# Reading a minibinder's interface with NusB

A tyrosine on one of the target's helices lies at the heart of this binding site, with an isoleucine about a turn away and a phenylalanine nearby. The target is NusB, a bacterial transcription antitermination protein, and the binder is a helical miniprotein of 76 residues.

Target sequence: MPSKADPKTEAQAKTKAKPKAEASSSAPAKKRPRAKSKLPLAQRRKARTLIMQALYQWHISESDPLVIEAQFHEQNGGKIDWEYFAEVFLEIPKQQEILDHHISPLLDRELKSLDPVERALLYLGTFELANRIDVPYRVVINECVELAKTFGATESHKYINGVLDKLAVTLRPVEQASK

Starting binder: MDLEEAVRGMSADELRRFLFRLQRSFFQERRAEVKAGRRGSRGSRRSRRRFRREELERAFNQFMQMIAEVLREKRR

Predicted starting complex, target first:
């Protein structure tokens, strides 16, 4: 009973990543207090790029963040800070109302009407400013501005910079005072 | 069969994966353009690249929105 189902499953074995990863349900492991990222900063920068893209997808498709996260993990190889990706991307939708309260007063239009790349970057930047004090606010802003230069519309980076600068005043007062 | 009709014939799961592939491909090309320095060529070329980028982004967003609308309809 070699059940050589294997040949067919071998072809599908390429998808084994999906079943094994999901079976782990290792969401809790992401809470490890390991901020001493031993992972190079490049891996976190790659994670931010993917977070922006995942937020874009979330906004456009309104799909379940867990489904989106699984798809990004399955479809992307290389050295990526997946712990940071999951911590940030899965939490942002849960905090949408809180983030909207921070962002909306600074906009001259509705969040929903923003370019999807700009919206994704405002969510990412605001979340990091509010919840990741281990990341200096200048780094948060610079990384979002660089993503806007690469993926956004021609003037998006100026817009992102302006909104996040204002947010840093209110969300990082201690860090601002030590300038 | 036009593009919208083809999209409407796809399952919700197929549409979700299609959205992902389209988005990934578009952003990968954007990153490659920046990395290759194509945006930094001559001034006249920079003006044309700016117009092209804006038009492509607008068309891409419209297409993604259409796919997303169909996807939402299939989930109801």
């Amino acid at each position: 009973m070699p059940s050589k189902a294997d040949p067919k499953t071998e072809a599908q074995a390429k998808t084994k990543a999906k079943p094994k990863a999901e079976a782990s349900s290792s969401a809790p492991a992401k809470k490890r207090p390991r901020a001493k990222s031993k992972l190079p900063l490049a891996q976190r920068r790659k994670a931010r790029t993917l977070i922006m893209q995942a937020l874009y997808q979330w906004h456009i498709s309104e799909s379940d963040p867990l489904v989106i996260e699984a798809q990004f993990h399955e479809q992307n190889g290389g050295k990526i800070d997946w712990e940071y990706f999951a911590e940030v991307f899965l939490e942002i939708p849960k905090q949408q109302e809180i983030l909207d309260h921070h962002i909306s007063p600074l906009l001259d239009r509705e969040l929903k009407s923003l370019d999807p790349v700009e919206r994704a970057l405002l969510y990412l930047g605001t979340f990091e400013l509010a919840n990741r004090i281990d990341v200096p606010y200048r780094v948060v802003i610079n990384e979002c501005v660089e993503l806007a230069k690469t993926f956004g519309a021609t003037e998006s980076h100026k817009y992102i910079n302006g909104v996040l600068d204002k947010l840093a005043v209110t969300l990082r007062p201690v860090e601002q005072a030590s300038k | 069969m036009d593009l919208e009709e083809a999209v409407r014939g796809m399952s919700a799961d197929e549409l979700r994966r299609f959205l992902f592939r389209l988005q990934r491909s578009f952003f990968q090309e954007r990153r490659a353009e920046v990395k290759a320095g194509r945006r930094g060529s001559r001034g006249s070329r920079r003006s044309r690249r700016r117009f092209r980028r804006e038009e492509l982004e607008r068309a891409f967003n419209q297409f993604m929105q259409m796919i997303a609308e169909v996807l939402r309809e299939k989930r109801r």

Every structure and outcome here is computed, so effects on binding are presumably sensible estimates, but none is a measurement.

The binder initially meets the target through its second and third helices, both of which touch that tyrosine, Tyr56. Each variant is built on the best design so far, the incumbent, and compared with it. All changes are to the binder.

## p.Arg53Ser, p.Phe60Tyr and p.Arg72Ala

Q: How does the starting design respond to these changes in helix 3?

A: They are expected to reduce affinity sharply and are discarded. Binder Arg72 hydrogen-bonds to the backbone of target Ile60 and forms a salt bridge with Glu62; alanine does neither. Binder position 53 still lacks a steady partner, and position 60 still only grazes target Tyr56. Elsewhere, binder Arg16 and Glu54 lose their contacts. Removing Arg72 is a plausible cause, but this variant cannot isolate it.

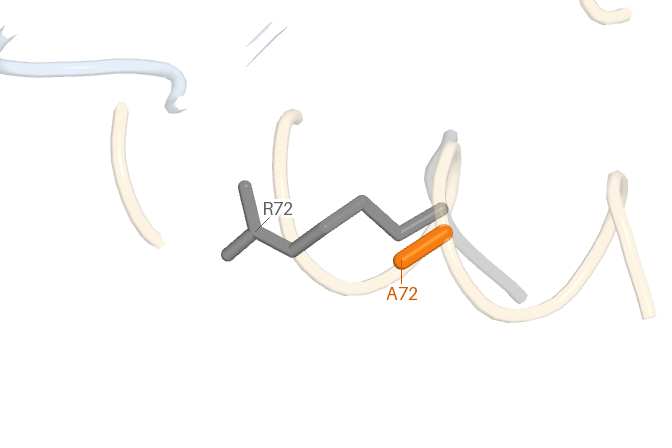
Close-up of p.Arg72Ala with the old binder overlaid on the new pose, the old side chain gray and the new orange; target residues, blue in these views, are too distant to appear. These views use one predicted model apiece and draw its polar contacts as dashes; the description keeps to bonds found in a majority of the models.

## p.Arg16Glu

Q: What follows from reversing this charge in helix 2?

A: The modelled interface improves, and the variant becomes the incumbent. Arginine rests on target Val67 and hydrogen-bonds to Gln71. Glutamate instead bonds to target Ser63 and holds Gln71 through its own backbone. A carboxylate is a good acceptor for a serine hydroxyl, which may explain the gain.

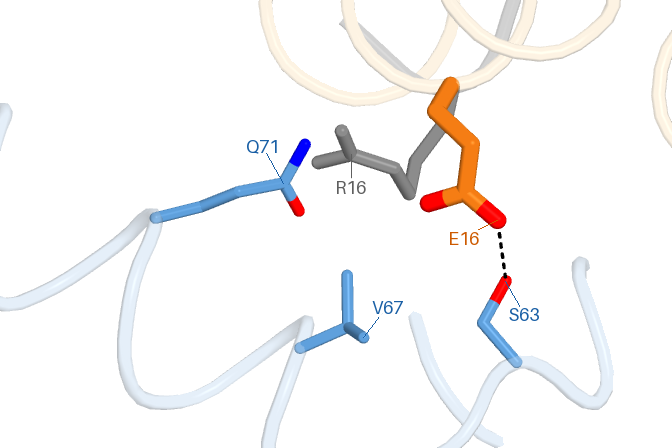
The p.Arg16Glu change with target Ser63, Val67 and Gln71.

## p.Ser44Gln

Q: Does a longer polar side chain matter at this helix 3 position?

A: The change is predicted to be neutral, so the incumbent stays. Neither residue has a steady target contact, although binder Glu16 now touches target Val67.

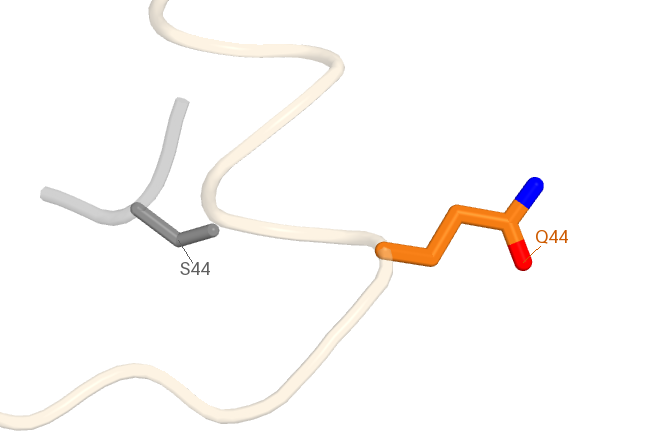
The p.Ser44Gln change, old binder overlaid on the new pose, with no target residue near enough to draw.

## p.Phe27Leu

Q: What happens when leucine replaces this ring in helix 2?

A: The swap is predicted to be harmful and is dropped. Phenylalanine nestles among target Met52, Gln53, Tyr56, Val117 and Phe151, whereas leucine no longer reaches Met52 or Val117. The smaller side chain probably underfills this largely hydrophobic pocket, and new hydrogen bonds from binder Gln23 evidently do not compensate.

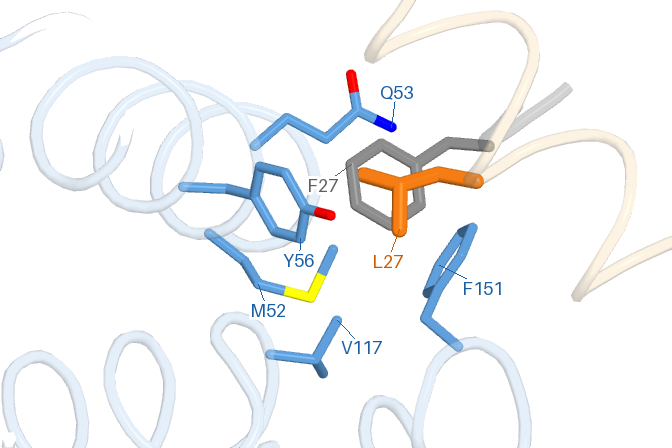
The p.Phe27Leu change amid target Met52, Gln53, Tyr56, Val117 and Phe151.

## p.Arg50Leu

Q: How does trading this helix 3 charge for a hydrophobic group fare?

A: It is predicted to be harmless, but is not adopted. Arginine leans on target Thr154 and leucine has no steady contact, suggesting that this packing contributes little.

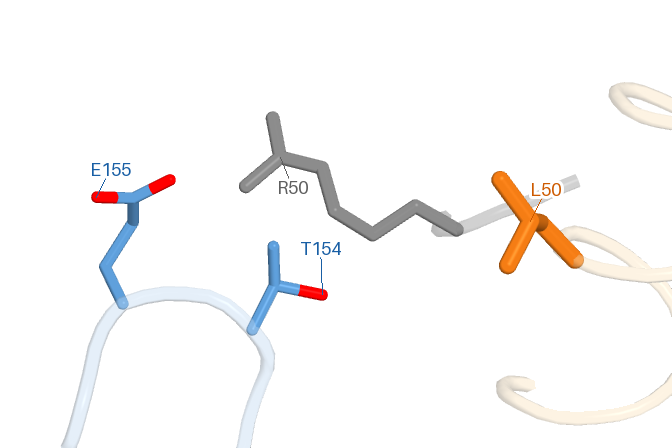
The p.Arg50Leu change near target Thr154 and Glu155.

## p.Arg30Met

Q: What does methionine do in place of this helix 2 arginine?

A: Predicted affinity is essentially unchanged, and the incumbent stands. Methionine keeps arginine's packing against target Phe151 but cannot reproduce its hydrogen bond to the Gly152 backbone. That bond seems dispensable, though a new one from binder Arg53 to the backbone of target Thr150 may offset it.

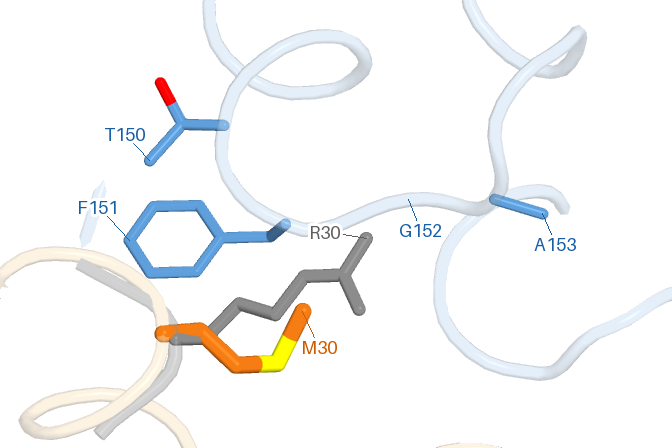
The p.Arg30Met change beside target Thr150, Phe151, Gly152 and Ala153.

## p.Leu19Asp

Q: What is the effect of an acid at this helix 2 position?

A: The modelled interface deteriorates badly, and the change is rejected. Leucine only brushes target Gln57 and Ser61, and aspartate only brushes Ile60, so direct contacts explain little. A charge may be poorly hydrated here, or aspartate may weaken the helix. Binder Glu16 also loses its backbone bond to target Gln71.

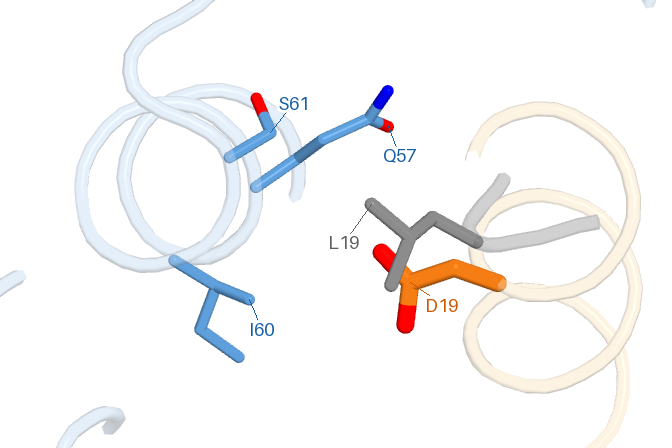
The p.Leu19Asp change with target Gln57, Ile60 and Ser61.

## p.Val34Ile, p.Arg45Ala and p.Glu54Ala

Q: How does a larger branched residue in helix 2 combine with alanines in helix 3?

A: The set is predicted to be neutral and is not kept. Isoleucine sits on target Thr150 just as valine does. Binder Arg45 has no steady partner to lose, and Glu54 makes only glancing contact with target Thr154 in this incumbent.

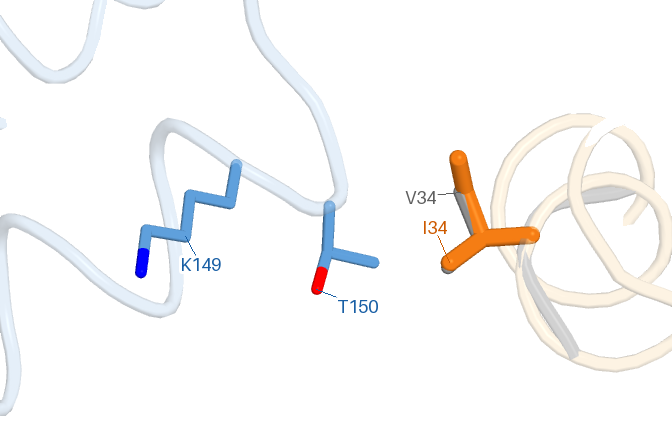
The p.Val34Ile change next to target Lys149 and Thr150.

## p.Arg30Asn

Q: What does asparagine do in place of the binder's Arg30?

A: It is predicted to be strongly deleterious, so arginine remains. Asparagine loses the bond to the backbone of target Gly152 and scarcely reaches Phe151. Methionine also lacks that bond yet is tolerated, so the likelier requirement is a long side chain that can lie against the ring.

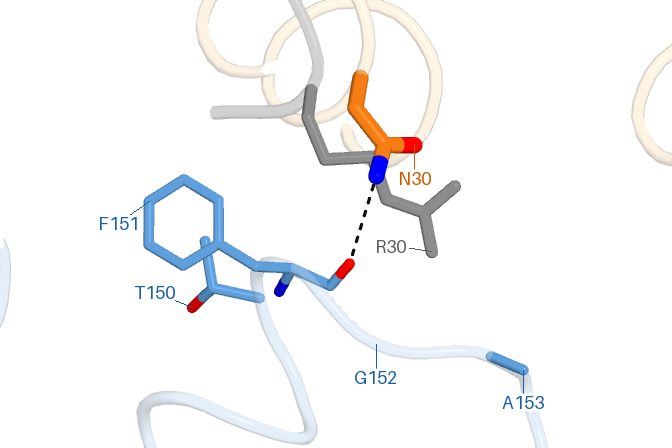
The p.Arg30Asn change beside target Thr150, Phe151, Gly152 and Ala153.

## p.Arg45Asp

Q: Does a charge reversal here in helix 3 make a difference?

A: No appreciable effect on affinity is expected, and the incumbent is retained. Neither side chain engages the target steadily. Binder Arg72 loses its salt bridge with target Glu62, apparently at little cost.

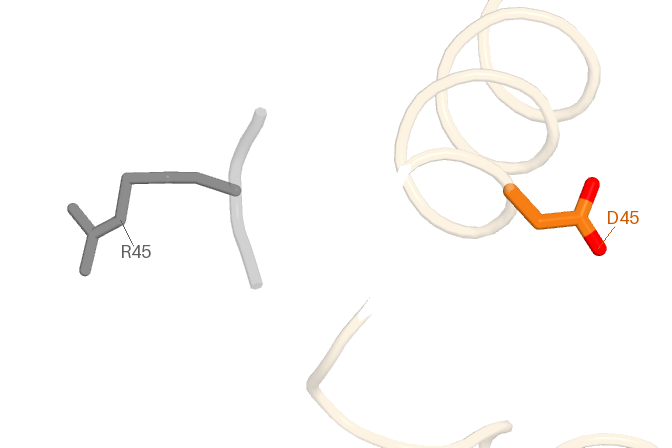
The p.Arg45Asp change, old binder overlaid on the new pose, with no target residue in drawing range.

## p.Gln65Tyr

Q: What comes of placing an aromatic residue here in helix 3?

A: The change is expected to enhance affinity and carries forward alongside Glu16. Glutamine hardly touches target Ile60, while tyrosine packs against it and hydrogen-bonds to His59. A ring tipped with a hydroxyl seems well matched to these adjacent nonpolar and polar residues.

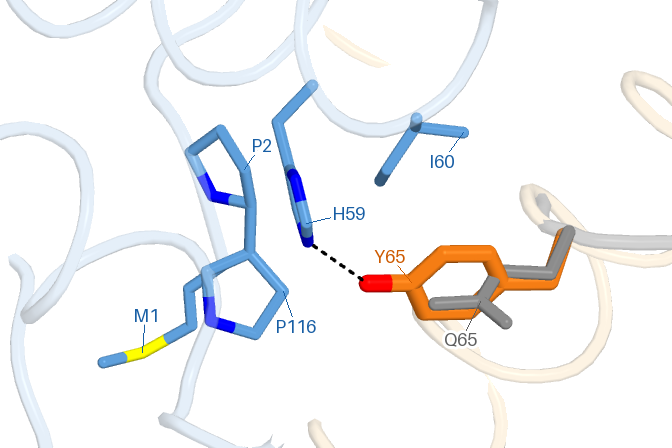
The p.Gln65Tyr change with target residues including His59, Ile60 and Pro116.

## p.Arg72Lys

Q: How does exchanging one basic residue for another in helix 3 turn out?

A: It is predicted to be harmless, without displacing the incumbent. Both side chains lie against target Glu62. Lysine gives up arginine's bond to the backbone of target Ile60 but forms a salt bridge with Glu62, seemingly an even trade.

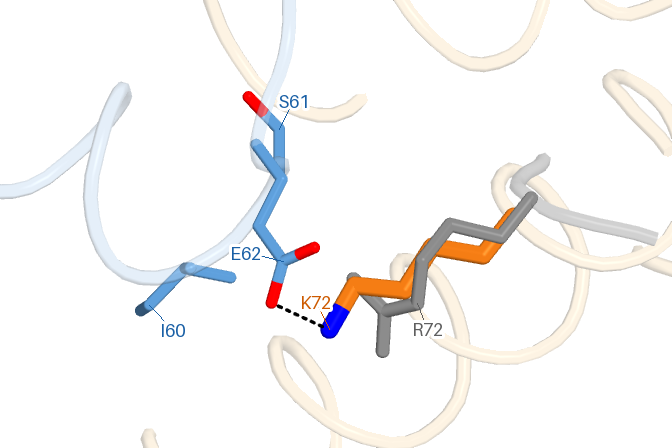
The p.Arg72Lys change with target Ile60, Ser61 and Glu62.

## p.Leu19Tyr, p.Gln23Tyr and p.Glu54Val

Q: How do tyrosines in helix 2 fare together with a valine in helix 3?

A: The combination is predicted to be severely harmful and is abandoned. In the incumbent, Leu19 skims target Gln57 and Ser61, Gln23 rests on Tyr56, and Glu54 bonds to Thr154. The variant cannot be placed reliably on the target, so its contacts are unknown. Crowding by the rings is conceivable, but no single change can be blamed.

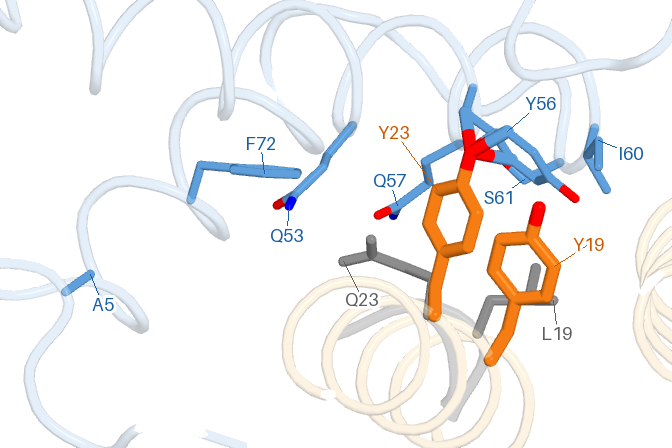
The p.Gln23Tyr and p.Leu19Tyr changes with target residues including Gln53, Tyr56, Gln57 and Ile60.

## p.Arg50Leu, p.Glu54Asp and p.Phe60His

Q: What do these changes along helix 3 do together?

A: They are predicted to be beneficial, and all enter the incumbent. Binder Glu54 bonds to target Thr154; the shorter aspartate bonds to both its side chain and backbone and packs against it and Ala153. Binder His60 hydrogen-bonds to target Tyr56, which phenylalanine only grazes. Leu50 loosens the contact with target Thr154, while binder Glu57 gains a bond to the Ala153 backbone but approaches the like-charged Asp115. Since p.Arg50Leu alone is neutral in an earlier incumbent, the new polar contacts are the likelier explanation, though their shares are unresolved.

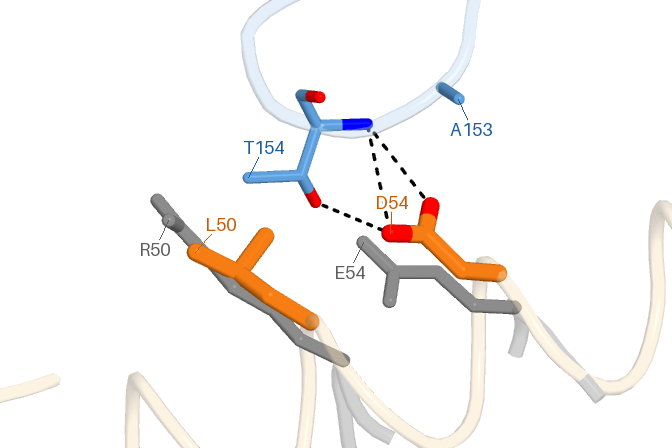
The p.Glu54Asp and p.Arg50Leu changes by target Ala153 and Thr154.

## p.Arg31Glu, p.Arg53Gly and p.Arg72Lys

Q: What results from replacing these arginines across helices 2 and 3?

A: The modelled interface holds level, and the incumbent stays. Binder Glu31 packs on target Thr150 and Phe151 as arginine does, suggesting that the carbon stem matters more than the charge. Gly53 loses only faint contacts. Lys72 trades bonds to the backbone of target Ile60 and Ser61 for a salt bridge with Glu62.

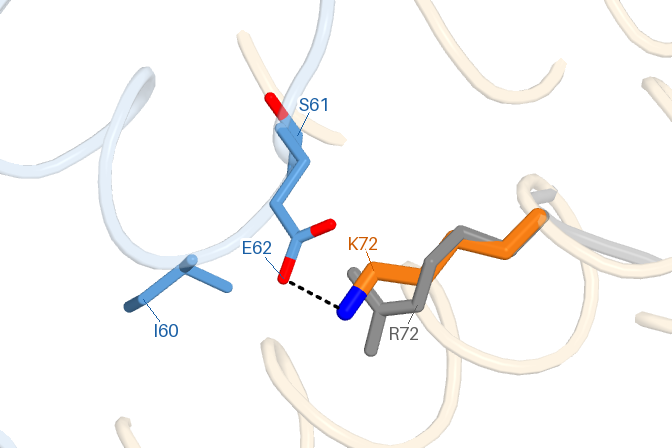
The p.Arg72Lys change from this combination, with target Ile60, Ser61 and Glu62.

## p.Arg72Lys

Q: How does this lysine fare alone in the present incumbent?

A: Again it is predicted to be neutral, and arginine is kept. The salt bridge with target Glu62 replaces the bonds to the Ile60 and Ser61 backbone. Binder Arg30 also slips off target Phe151 without evident penalty, so that packing may not fully explain the asparagine result.

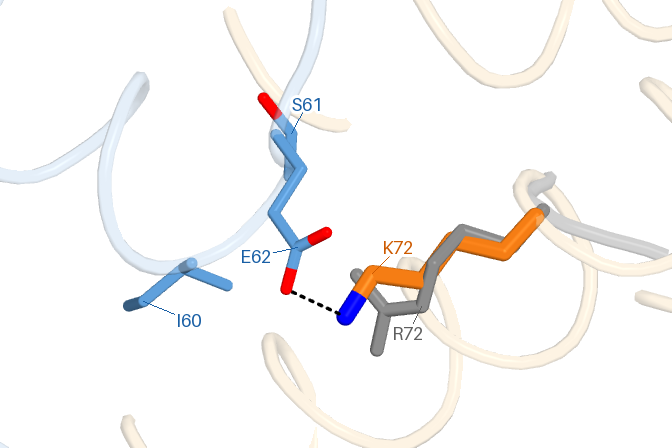
The lone p.Arg72Lys change with target Ile60, Ser61 and Glu62.

## The resulting design

The best design carries p.Arg16Glu, p.Arg50Leu, p.Glu54Asp, p.Phe60His and p.Gln65Tyr. Its interface is confidently modelled, and it is predicted to bind far better than the starting binder.

Final binder: MDLEEAVRGMSADELERFLFRLQRSFFQERRAEVKAGRRGSRGSRRSRRLFRRDELERAHNQFMYMIAEVLREKRR

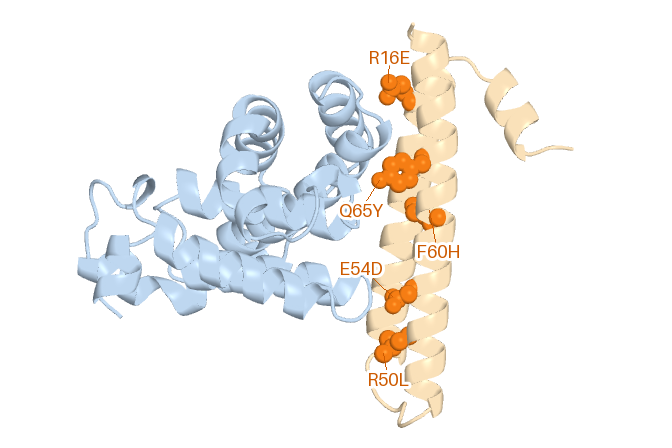
The whole final complex, target pale blue and binder pale orange, with side chains that differ from the start as orange spheres.

## What NusB wants from a binder

On binder helix 2, the predictions favor phenylalanine at 27 to fill the pocket between target Tyr56 and Phe151, a long arginine or methionine at 30, and glutamate at 16 facing target Ser63. Binder Phe20 lies against target Gln71, Phe72 and Gln75, although no variant tests it.

On helix 3, they favor tyrosine at 65 against target His59 and Ile60, and either arginine or lysine at 72 beside Glu62. Aspartate at 54 and histidine at 60 are favored jointly, bonding to target Thr154 and Tyr56 respectively. Binder positions 44, 45 and 50 tolerate the replacements tried.

The predictions argue against shrinking binder Phe27 to leucine, placing asparagine at 30 or putting aspartate at 19. Paired tyrosines at 19 and 23 and alanine at 72 also warrant caution, though each appears only alongside other changes.